# Side-chain substitutions in a minibinder against an Acidobacteriota oxidoreductase-like protein

The target was a Gfo/Idh/MocA-like oxidoreductase N-terminal domain-containing protein from Acidobacteriota.

Target sequence: MTNAKFSDSNLSLVVFHLSFLVPRRSKRLPAMDKVRVGVVGVGALGYHHARVYAALPQAKLVGVADKVPGRAEQIALPLETVGYTDYRQLFGKVDAVSIATPTTLHGEIGEQFLDEGVHVLVEKPIADSLEEADRLIRAASRNRKILQVGHLERFNPAVRAVRTIVQRPRFIEAHRMGLFSPRSLDIDVILDLMIHDLDIISLLVPSQPSRIHAVGIPILSKRIDIANARIDFEDGCVANITASRVSMEKIRKLRMFHAQQYVSLDYSKQEVAVFGLKPSMEGNFPEIVSRRISPPRLEPIEQEIRAFLAAGCGTGPVECTGDEGKRALDLGLRILAQAKQAQALECKGVEGWRSGGAEGQNDK

Starting binder sequence: SDDEELEKAMRAMEKIMRELEDSDDDDNDFKLAELFIKFFGAFENFEWNPEHWEEIFDVADKLFDKLERR

The two are predicted to dock like this:
Amino acid sequence: MTNAKFSDSNLSLVVFHLSFLVPRRSKRLPAMDKVRVGVVGVGALGYHHARVYAALPQAKLVGVADKVPGRAEQIALPLETVGYTDYRQLFGKVDAVSIATPTTLHGEIGEQFLDEGVHVLVEKPIADSLEEADRLIRAASRNRKILQVGHLERFNPAVRAVRTIVQRPRFIEAHRMGLFSPRSLDIDVILDLMIHDLDIISLLVPSQPSRIHAVGIPILSKRIDIANARIDFEDGCVANITASRVSMEKIRKLRMFHAQQYVSLDYSKQEVAVFGLKPSMEGNFPEIVSRRISPPRLEPIEQEIRAFLAAGCGTGPVECTGDEGKRALDLGLRILAQAKQAQALECKGVEGWRSGGAEGQNDK
Amino acid sequence: SDDEELEKAMRAMEKIMRELEDSDDDDNDFKLAELFIKFFGAFENFEWNPEHWEEIFDVADKLFDKLERR
């Protein structure tokens, strides 16, 4: 609710002007108004959740949990919080929690916190199956608690700008290309990288998929390392999505045609380019429009966490619901299934020539 | 046919690129607008074509760069 009007390039200017027009309160917020928070799973991404919570004045980071011996304590010390080896030690101590564990644990851990009356921010993908996604959604509903999914590109200011510009896109191309990293070899590129673009495309295209075609290739790992998917939507939109972790350079772009305009979004630069035609008034010749939108840069994970805390306090909407996270997962799983099916058909054509070809393991 | 609509879009694009290269002012805005109408109009009947999909988006990026310089 309150976040929608601050999604454009003027966000920092609006905040700045409001600060000058309405003097900041010099009084401290009451200490008991802080939301008690924790983080479960403090690898690289969970560390960033903990770091952001520790820096936010509206939150008190009560503790972090990780089953790896020593890790929680190591992360906790510089953040001046407590490290636990068992996430259940946070029960009764927190009002809200971030879950950045391996995906296979999202459903179990998330449900337990929701049943303990704790708001949950769960990292993407929401779960490793639609059944486990439903487990989380039902737990949030029965306990009347917030469930937010960590699709952080929704908080990219360039994405917010595109959402105010694009209506009913006709053609979409997404490229999410990165360098090889040995740390990501336990998950297919579809659920690790492509799912970011699937979430944003689902926001821009309110129509259902009617046809999916996908291919995926393991190159340097046992999992799919490069994939392409075409999604035909019922309203006539066609999206072509490529994700790779075996590319020579990093590219994170979404390009689309809508109406008589071209829109290009660069996630990394947080910039939008627009050109095309718009009708002039009273039936004159259409005008050529061309503009670059460079919103103030923001750290998307900080914005994601702020939105989560606002939703938990009833001062803002859930910006990525469990149902929205489930929709992105459903697309990802359907694409992955299609890509594996295509691999099996190719393997039949060359049986006896392939050694060690394995069907990709879904995310873990 | 689908190939016919794609060729129309690509021909319109080539003309737009030439007009932008040959002129460094906006005297030709009406002519350019007509070419843009042809280019975007082709997309209303265009079906997905893997042979030219990437090319259309890449040329659109080049068009933006030229328009930004005006």
């Amino acid at each position: 609710m309150t976040n929608a009007k601050f999604s454009d390039s003027n966000l920092s200017l609006v905040v700045f002007h409001l600060s000058f027009l309405v003097p900041r309160r010099s009084k401290r917020l009451p200490a008991m108004d802080k939301v008690r928070v924790g983080v479960v799973g403090v690898g690289a991404l969970g560390y960033h959740h903990a770091r952001v919570y520790a820096a936010l004045p509206q939150a008190k980071l009560v503790g972090v949990a990780d089953k790896v011996p020593g890790r929680a304590e190591q992360i906790a010390l510089p953040l001046e919080t407590v490290g636990y080896t068992d996430y259940r030690q946070l029960f009764g101590k927190v009002d809200a929690v971030s879950i950045a564990t391996p995906t296979t644990l999202h459903g179990e851990i998330g449900e337990q916190f929701l049943d303990e009356g704790v708001h949950v921010l769960v990292e993407k993908p929401i779960a490793d199956s639609l059944e486990e996604a439903d487990r989380l959604i039902r737990a949030a509903s029965r306990n009347r608690k917030i469930l937010q999914v960590g699709h952080l590109e929704r908080f990219n200011p360039a994405v917010r700008a595109v959402r105010t510009i694009v209506q009913r896109p006709r053609f979409i191309e997404a490229h999410r290309m990165g360098l090889f990293s040995p740390r990501s070899l336990d998950i297919d590129v579809i659920l690790d990288l492509m799912i970011h673009d699937l979430d944003i495309i689902s926001l821009l295209v309110p129509s259902q998929p009617s046809r999916i075609h996908a291919v995926g290739i393991p190159i340097l790992s046992k999992r799919i390392d490069i994939a392409n998917a075409r999604i035909d939507f019922e309203d006539g939109c066609v999206a072509n999505i490529t994700a790779s972790r075996v590319s020579m350079e990093k590219i994170r772009k979404l390009r689309m045609f809508h109406a008589q305009q071209y829109v290009s979004l660069d996630y990394s630069k947080q910039e939008v380019a627009v050109f095309g035609l718009k009708p002039s008034m009273e039936g004159n010749f259409p005008e050529i429009v061309s503009r670059r939108i460079s919103p103030p840069r923001l750290e998307p994970i900080e914005q994601e966490i702020r939105a989560f805390l606002a939703a938990g306090c009833g001062t803002g909407p859930v910006e990525c619901t469990g149902d929205e996270g489930k929709r992105a997962l459903d697309l990802g799983l359907r694409i992955l299934a299609q890509a594996k099916q295509a691999q099996a058909l190719e393997c039949k054509g060359v049986e006896g020539w392939r050694s060690g070809g394995a069907e990709g393991q879904n995310d873990k | 046919s689908d190939d016919e609509e794609l060729e129309k879009a690509m021909r319109a694009m080539e003309k737009i690129m030439r007009e932008l290269e040959d002129s460094d002012d906006d005297d030709n805005d009406f002519k350019l607008a007509e070419l843009f109408i042809k280019f975007f109009g082709a997309f209303e009947n265009f079906e997905w074509n893997p042979e030219h999909w990437e090319e259309i988006f890449d040329v659109a990026d080049k068009l933006f760069d030229k328009l930004e310089r005006r």

All structures and binding effects were predictions from modelled interfaces rather than measurements.

1. Asp61→Glu altered a helix 3 residue of the binder that formed a salt bridge with target Arg255 and hydrogen-bonded to and packed against Tyr262. Relative to the parent sequence, the variant was predicted to bind far more weakly. No reliable pose emerged. Since the charge was conserved, the extra methylene probably misplaced the carboxylate.

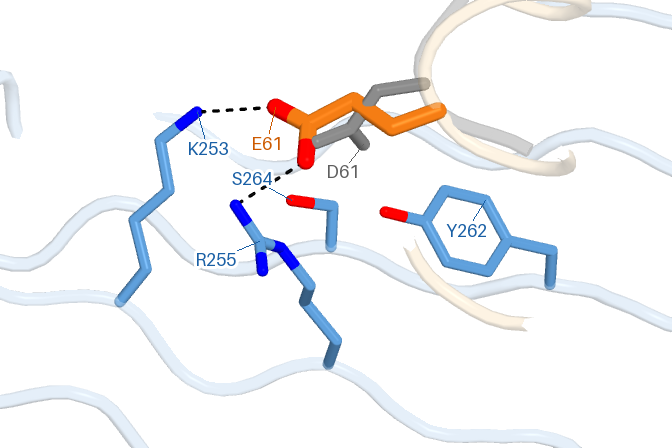
Asp61→Glu beside target Lys253, Arg255 and Tyr262, with the old side chain gray, the new one orange and target residues blue. Dashes in these pictures mark polar contacts in a single prediction; the discussion ignores those that don't recur across predictions.

2. Ile37→Trp/Ala60→Met/Glu68→Tyr enlarged three binder residues. Ile37 had contacted target Leu277 and Pro286, Ala60 had contacted Phe257, Tyr262 and Phe275, and Glu68 had paired with Arg292. This binder greatly underperformed the parent sequence in the prediction and could not be placed confidently. Crowding was plausible, but no single substitution could be blamed.

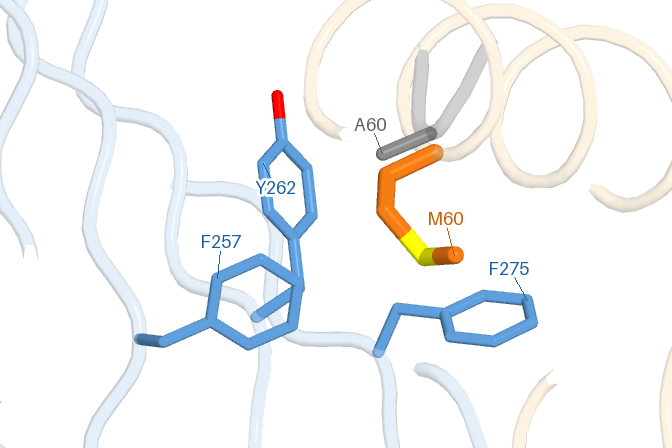
Ala60→Met with target Phe257, Tyr262 and Phe275.

3. Phe64→Ala removed a helix 3 ring that lay against target Ala273, Val274, Phe275, Arg291 and Arg292. The computed effect was to weaken binding greatly, leaving no dependable pose. A methyl group presumably could not cover this broad strand surface.

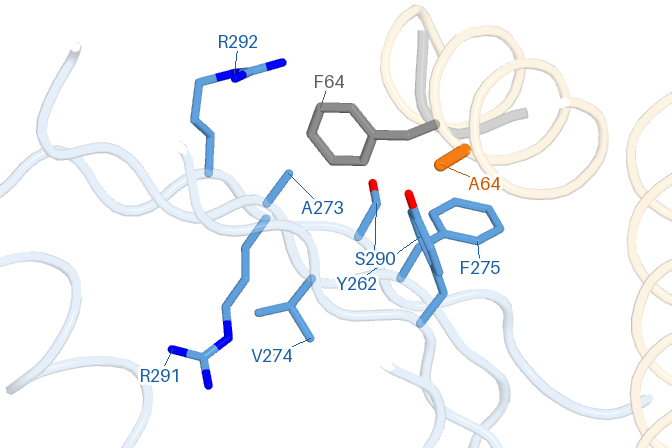
Phe64→Ala with target Ala273, Val274, Phe275, Arg291 and Arg292.

4. Phe57→Met replaced a helix 3 residue that contacted target Phe171, Glu173, Arg255, Met256, Phe257 and Tyr262, with a backbone hydrogen bond to Arg255. According to the prediction, the variant bound far worse than the parent sequence. Its placement was uncertain, suggesting that a flexible hydrophobic chain could not stand in for a flat ring among these aromatics.

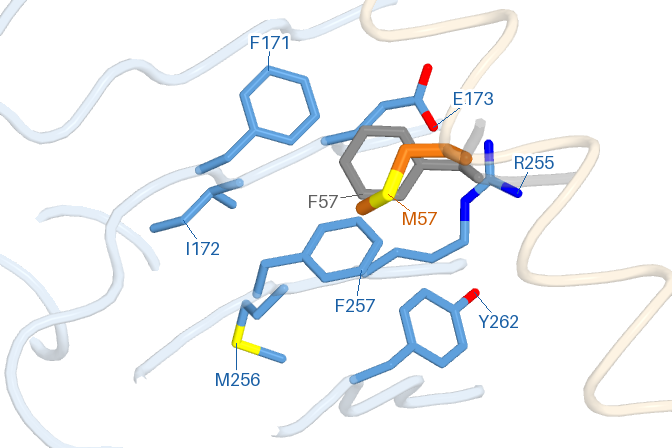
Phe57→Met with target Phe171, Arg255, Phe257 and Tyr262.

5. Ala33→Val enlarged a helix 2 residue that only grazed target Leu277, Pro286 and Ile288. The computed verdict was a gain, and the variant became the parent sequence. Valine packed against Pro286 and Ile288, probably filling a small hydrophobic gap, and binder Asp61 acquired a salt bridge with target Lys253.

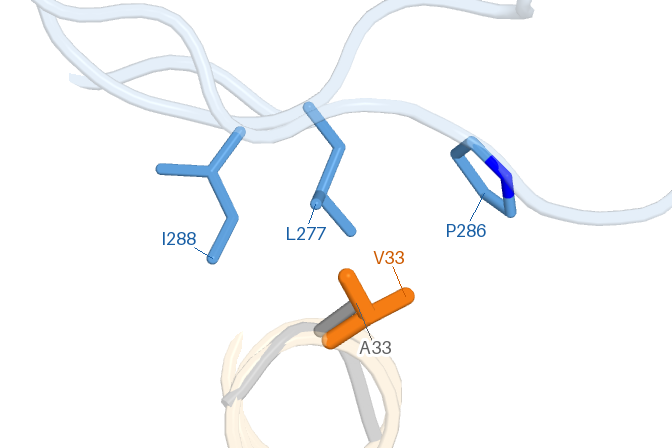
Ala33→Val with target Leu277, Pro286 and Ile288.

6. Glu68→Ser removed the carboxylate near the binder's C terminus that paired with target Arg292. Against the parent sequence, predicted binding was weaker. Serine scarcely reached target Ser290 and Arg292, and this small polar group apparently offered nothing to offset the lost salt bridge.

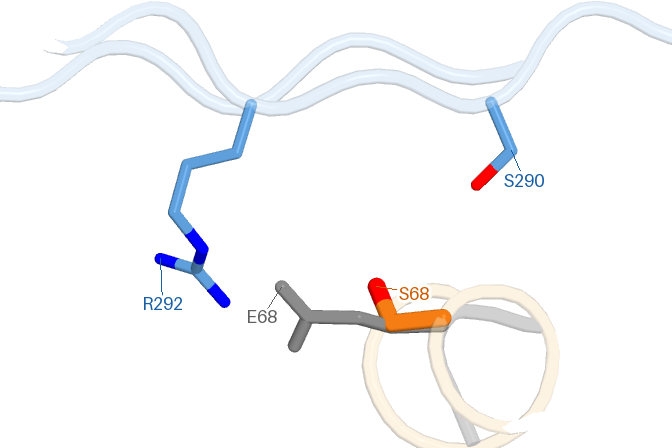
Glu68→Ser with target Ser290 and Arg292.

7. Phe43→Met changed a helix 2 residue resting on target Phe171 and Phe257. The binder with methionine was predicted to outbind the parent sequence and replaced it. Both contacts persisted, although binder Ile37 loosened from target Leu277. The contacts did not explain the gain, but a slimmer side chain may have fitted more easily against the two rings.

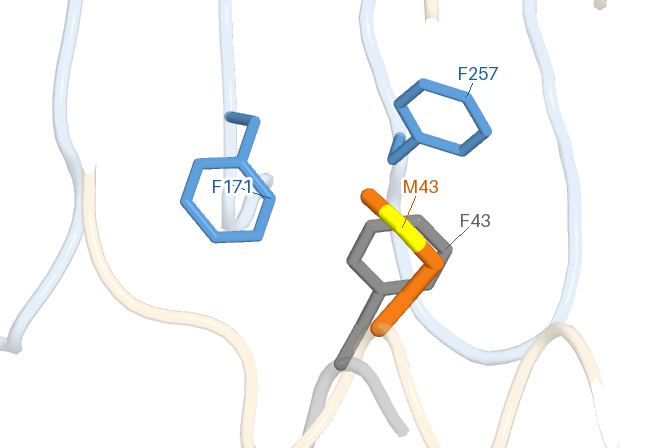
Phe43→Met with target Phe171 and Phe257.

8. Ile37→Ala shortened a helix 2 residue that by now only brushed target Leu277 and Pro286. The substitution left predicted binding about as it was and was not retained. Alanine grazed Leu277, while binder Val33 gained packing on that residue and Glu54 paired with target Arg255. Position 37 seemed to contribute little in this background.

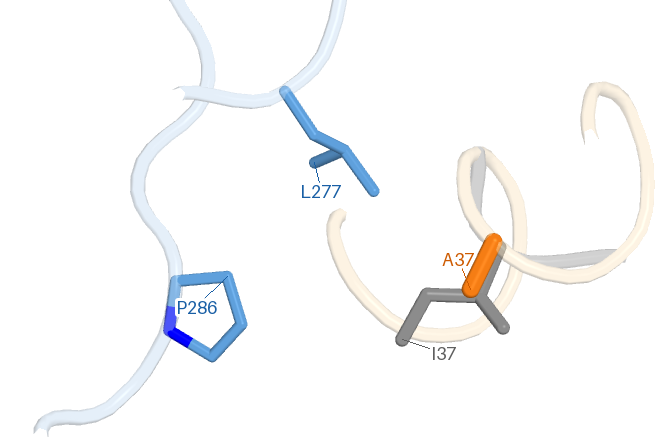
Ile37→Ala with target Leu277 and Pro286.

9. Phe40→Tyr added a hydroxyl to a helix 2 ring contacting target Phe257, Gln260, Gln261, Phe275 and Gly276. The prediction had the variant binding worse than the parent sequence. Tyrosine hydrogen-bonded to the Gln261 backbone but no longer packed on Phe275 or Gly276. Accommodating the hydroxyl probably cost more than the bond returned.

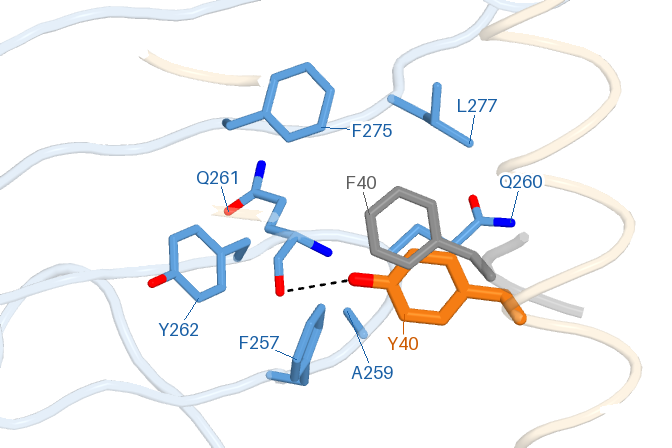
Phe40→Tyr with target Phe257, Gln260, Gln261 and Phe275.

10. Phe30→Arg/Glu44→Gln/Phe57→Ala altered the binder's contact with target Phe285, a marginal one with Arg170, and the aromatic site around Phe171, Phe257 and Tyr262. The modelled result was a large loss. Arg30 still lay on Phe285 and Gln44 grazed Ala259, but Ala57 merely skimmed target Glu173 and Asn240. Binder Leu32, Phe40 and Phe46 also lost interactions. The missing ring at 57 was the likeliest cause, though not isolated here.

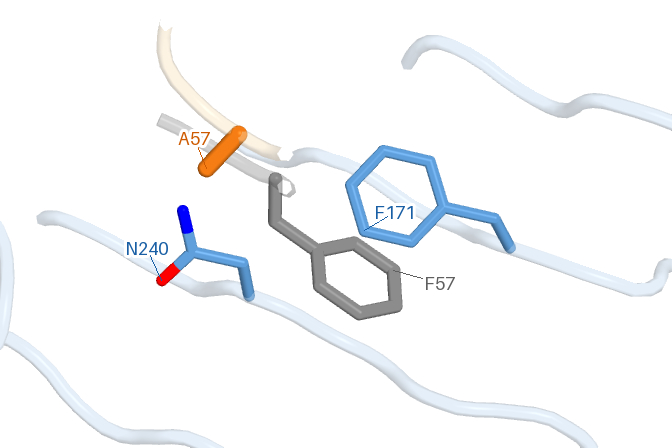
Phe57→Ala with target Phe171 and Asn240, the old binder laid onto the new pose.

11. Phe57→Ala alone removed the same ring from among target Phe171, Arg255, Phe257 and Tyr262. Compared with the parent sequence, the variant was expected to bind far more weakly, and it had no credible pose. This substitution was thus sufficient for a large loss, probably by vacating the centre of the interface.

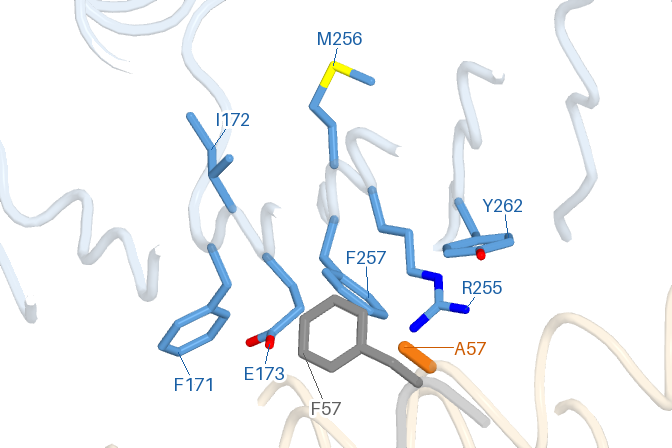
Phe57→Ala with target Phe171, Arg255, Phe257 and Tyr262.

12. Glu68→Val replaced the binder's partner for target Arg292 with a nonpolar residue. This binder roughly matched the parent sequence in the prediction and was not adopted. Valine only grazed target Ser290, while binder Asp61 gained packing on target Tyr262. The salt bridge therefore appeared dispensable, and the local contacts did not explain why valine fared better than serine.

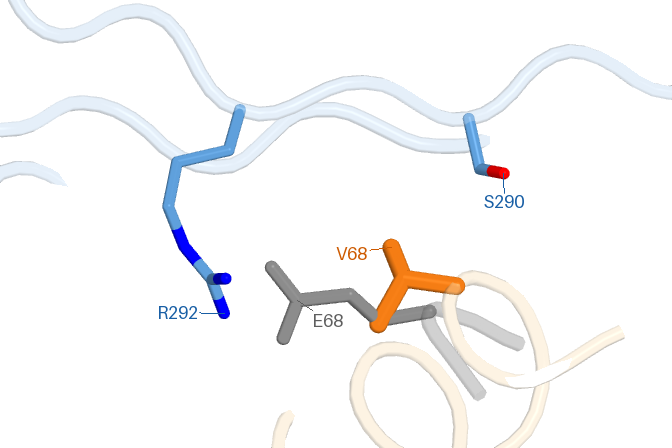
Glu68→Val with target Ser290 and Arg292.

13. Phe46→Leu/Ile56→Tyr/Phe57→Glu changed three binder residues. Phe46, in a loop, had touched target Phe171 and made a backbone hydrogen bond to Arg170, Ile56 had touched Phe257, and Phe57 had occupied its aromatic site. Together the substitutions sharply weakened predicted binding, and no trustworthy pose resulted. A carboxylate among aromatic rings and near target Glu173 was probably unfavorable, although the individual effects could not be separated.

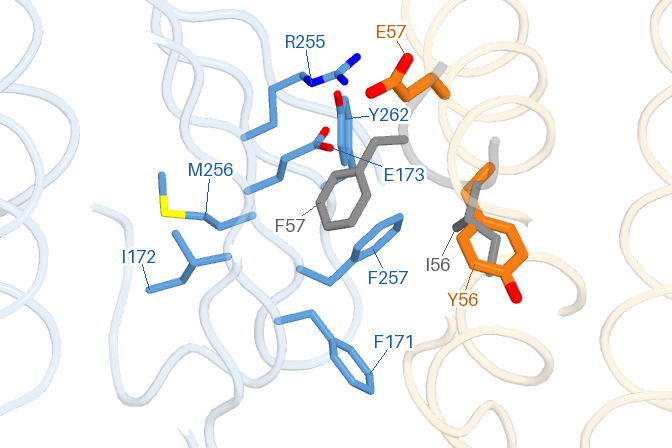
Phe57→Glu and Ile56→Tyr with target Phe171, Glu173 and Phe257, the variant laid onto the earlier design's pose.

14. Val33→Met lengthened a helix 2 residue packed against target Phe285, Pro286 and Ile288. By the prediction, the variant bound less well than the parent sequence. Methionine barely met those residues, and new contacts from binder Ile37, Phe40 and Glu54 did not compensate. This loop seemed to suit a compact side chain, larger than alanine but shorter than methionine.

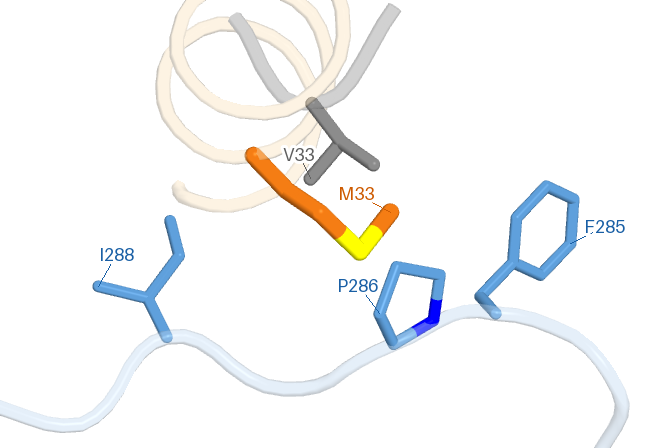
Val33→Met with target Phe285, Pro286 and Ile288, the old binder laid onto the new pose.

15. Phe36→Leu/Met43→Leu/Ala60→Met redistributed bulk across binder helices 2 and 3. Phe36 had contacted target Phe275, Gly276, Leu277 and Ile288, Met43 had contacted Phe171 and Phe257, and Ala60 had contacted Tyr262 and Phe275. The computed outcome was a gain, making this the parent sequence. Leu36 kept all but Gly276, Leu43 kept both partners, and Met60 additionally reached Phe257. Binder Ile37, Phe40 and Glu54 gained interactions, while Phe57 and Phe64 lost some. The smaller residue at 36 may have made room for Met60, but none of the three could be credited alone. Methionine at 60 was evidently tolerable in this setting, despite its presence in variant 2.

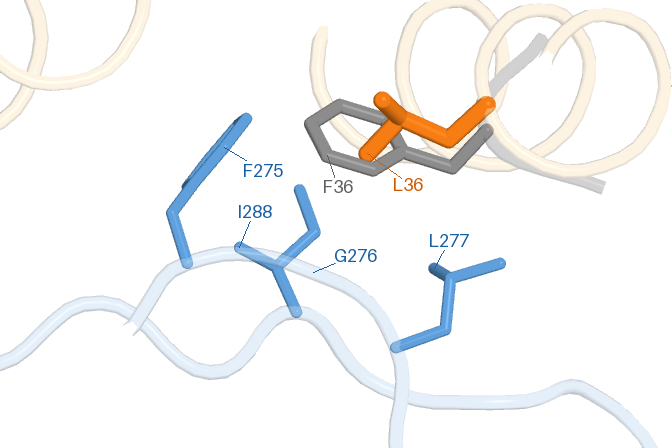
Phe36→Leu with target Phe275, Gly276, Leu277 and Ile288.

16. Phe30→Arg put a charge in place of the helix 2 ring lying on target Phe285. Set against the parent sequence, the variant was predicted to bind more weakly. Arginine still contacted Phe285, but binder Phe40, Phe46 and Trp53 lost contacts while Phe57, Asp61 and Phe64 gained others. A second aromatic ring was probably the better partner for Phe285.

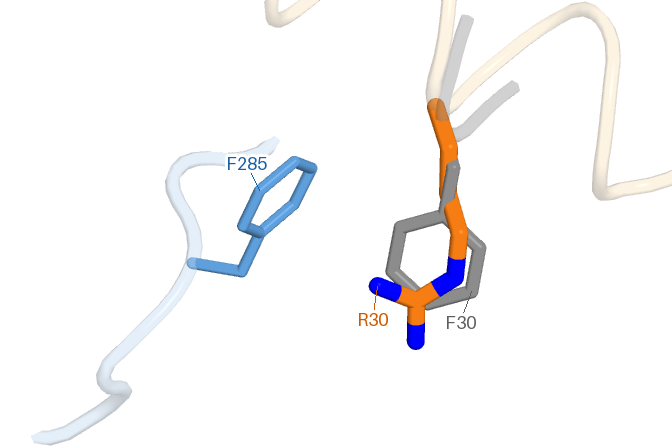
Phe30→Arg with target Phe285.

Variant 15 was the best design overall. It differed from the start by Ala33→Val/Phe36→Leu/Phe43→Leu/Ala60→Met, had a confidently modelled interface, and was predicted to bind far better.

Final binder sequence: SDDEELEKAMRAMEKIMRELEDSDDDDNDFKLVELLIKFFGALENFEWNPEHWEEIFDVMDKLFDKLERR

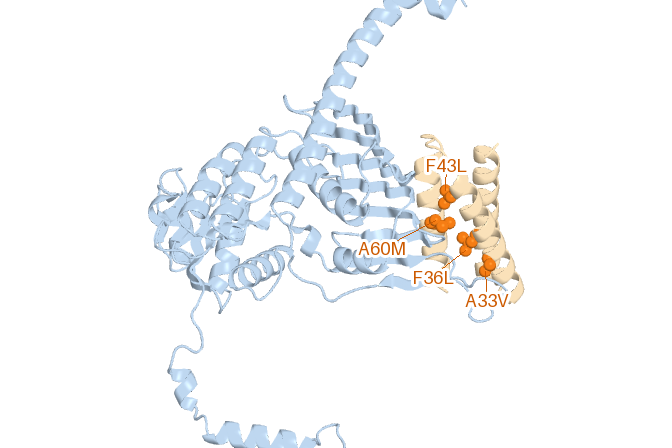
The final complex, with the target pale blue, the binder pale orange and side chains that differ from the start as orange spheres.

Overall, the predictions favored close hydrophobic coverage of the target's strand face around Phe171, Phe257, Tyr262 and Phe275. On the binder, this meant phenylalanine at 57 and 64, phenylalanine rather than tyrosine at 40, and the aliphatic combination of Leu36, Leu43 and Met60. Binder Trp48 and Trp53 covered the neighbouring surface around target Val238 and Asn240, but were never varied. The target's Phe285–Ile288 loop was best met by a ring at binder position 30 and a compact valine at 33. Among polar contacts, the short Asp61 was preferred opposite target Arg255 and Tyr262, whereas the edge position 68 accepted glutamate or valine but not serine without cost. Position 37 tolerated alanine. The predictions disfavored removing the rings at 57 or 64, lengthening residues 33 or 61, and adding a hydroxyl at 40 or a positive charge at 30.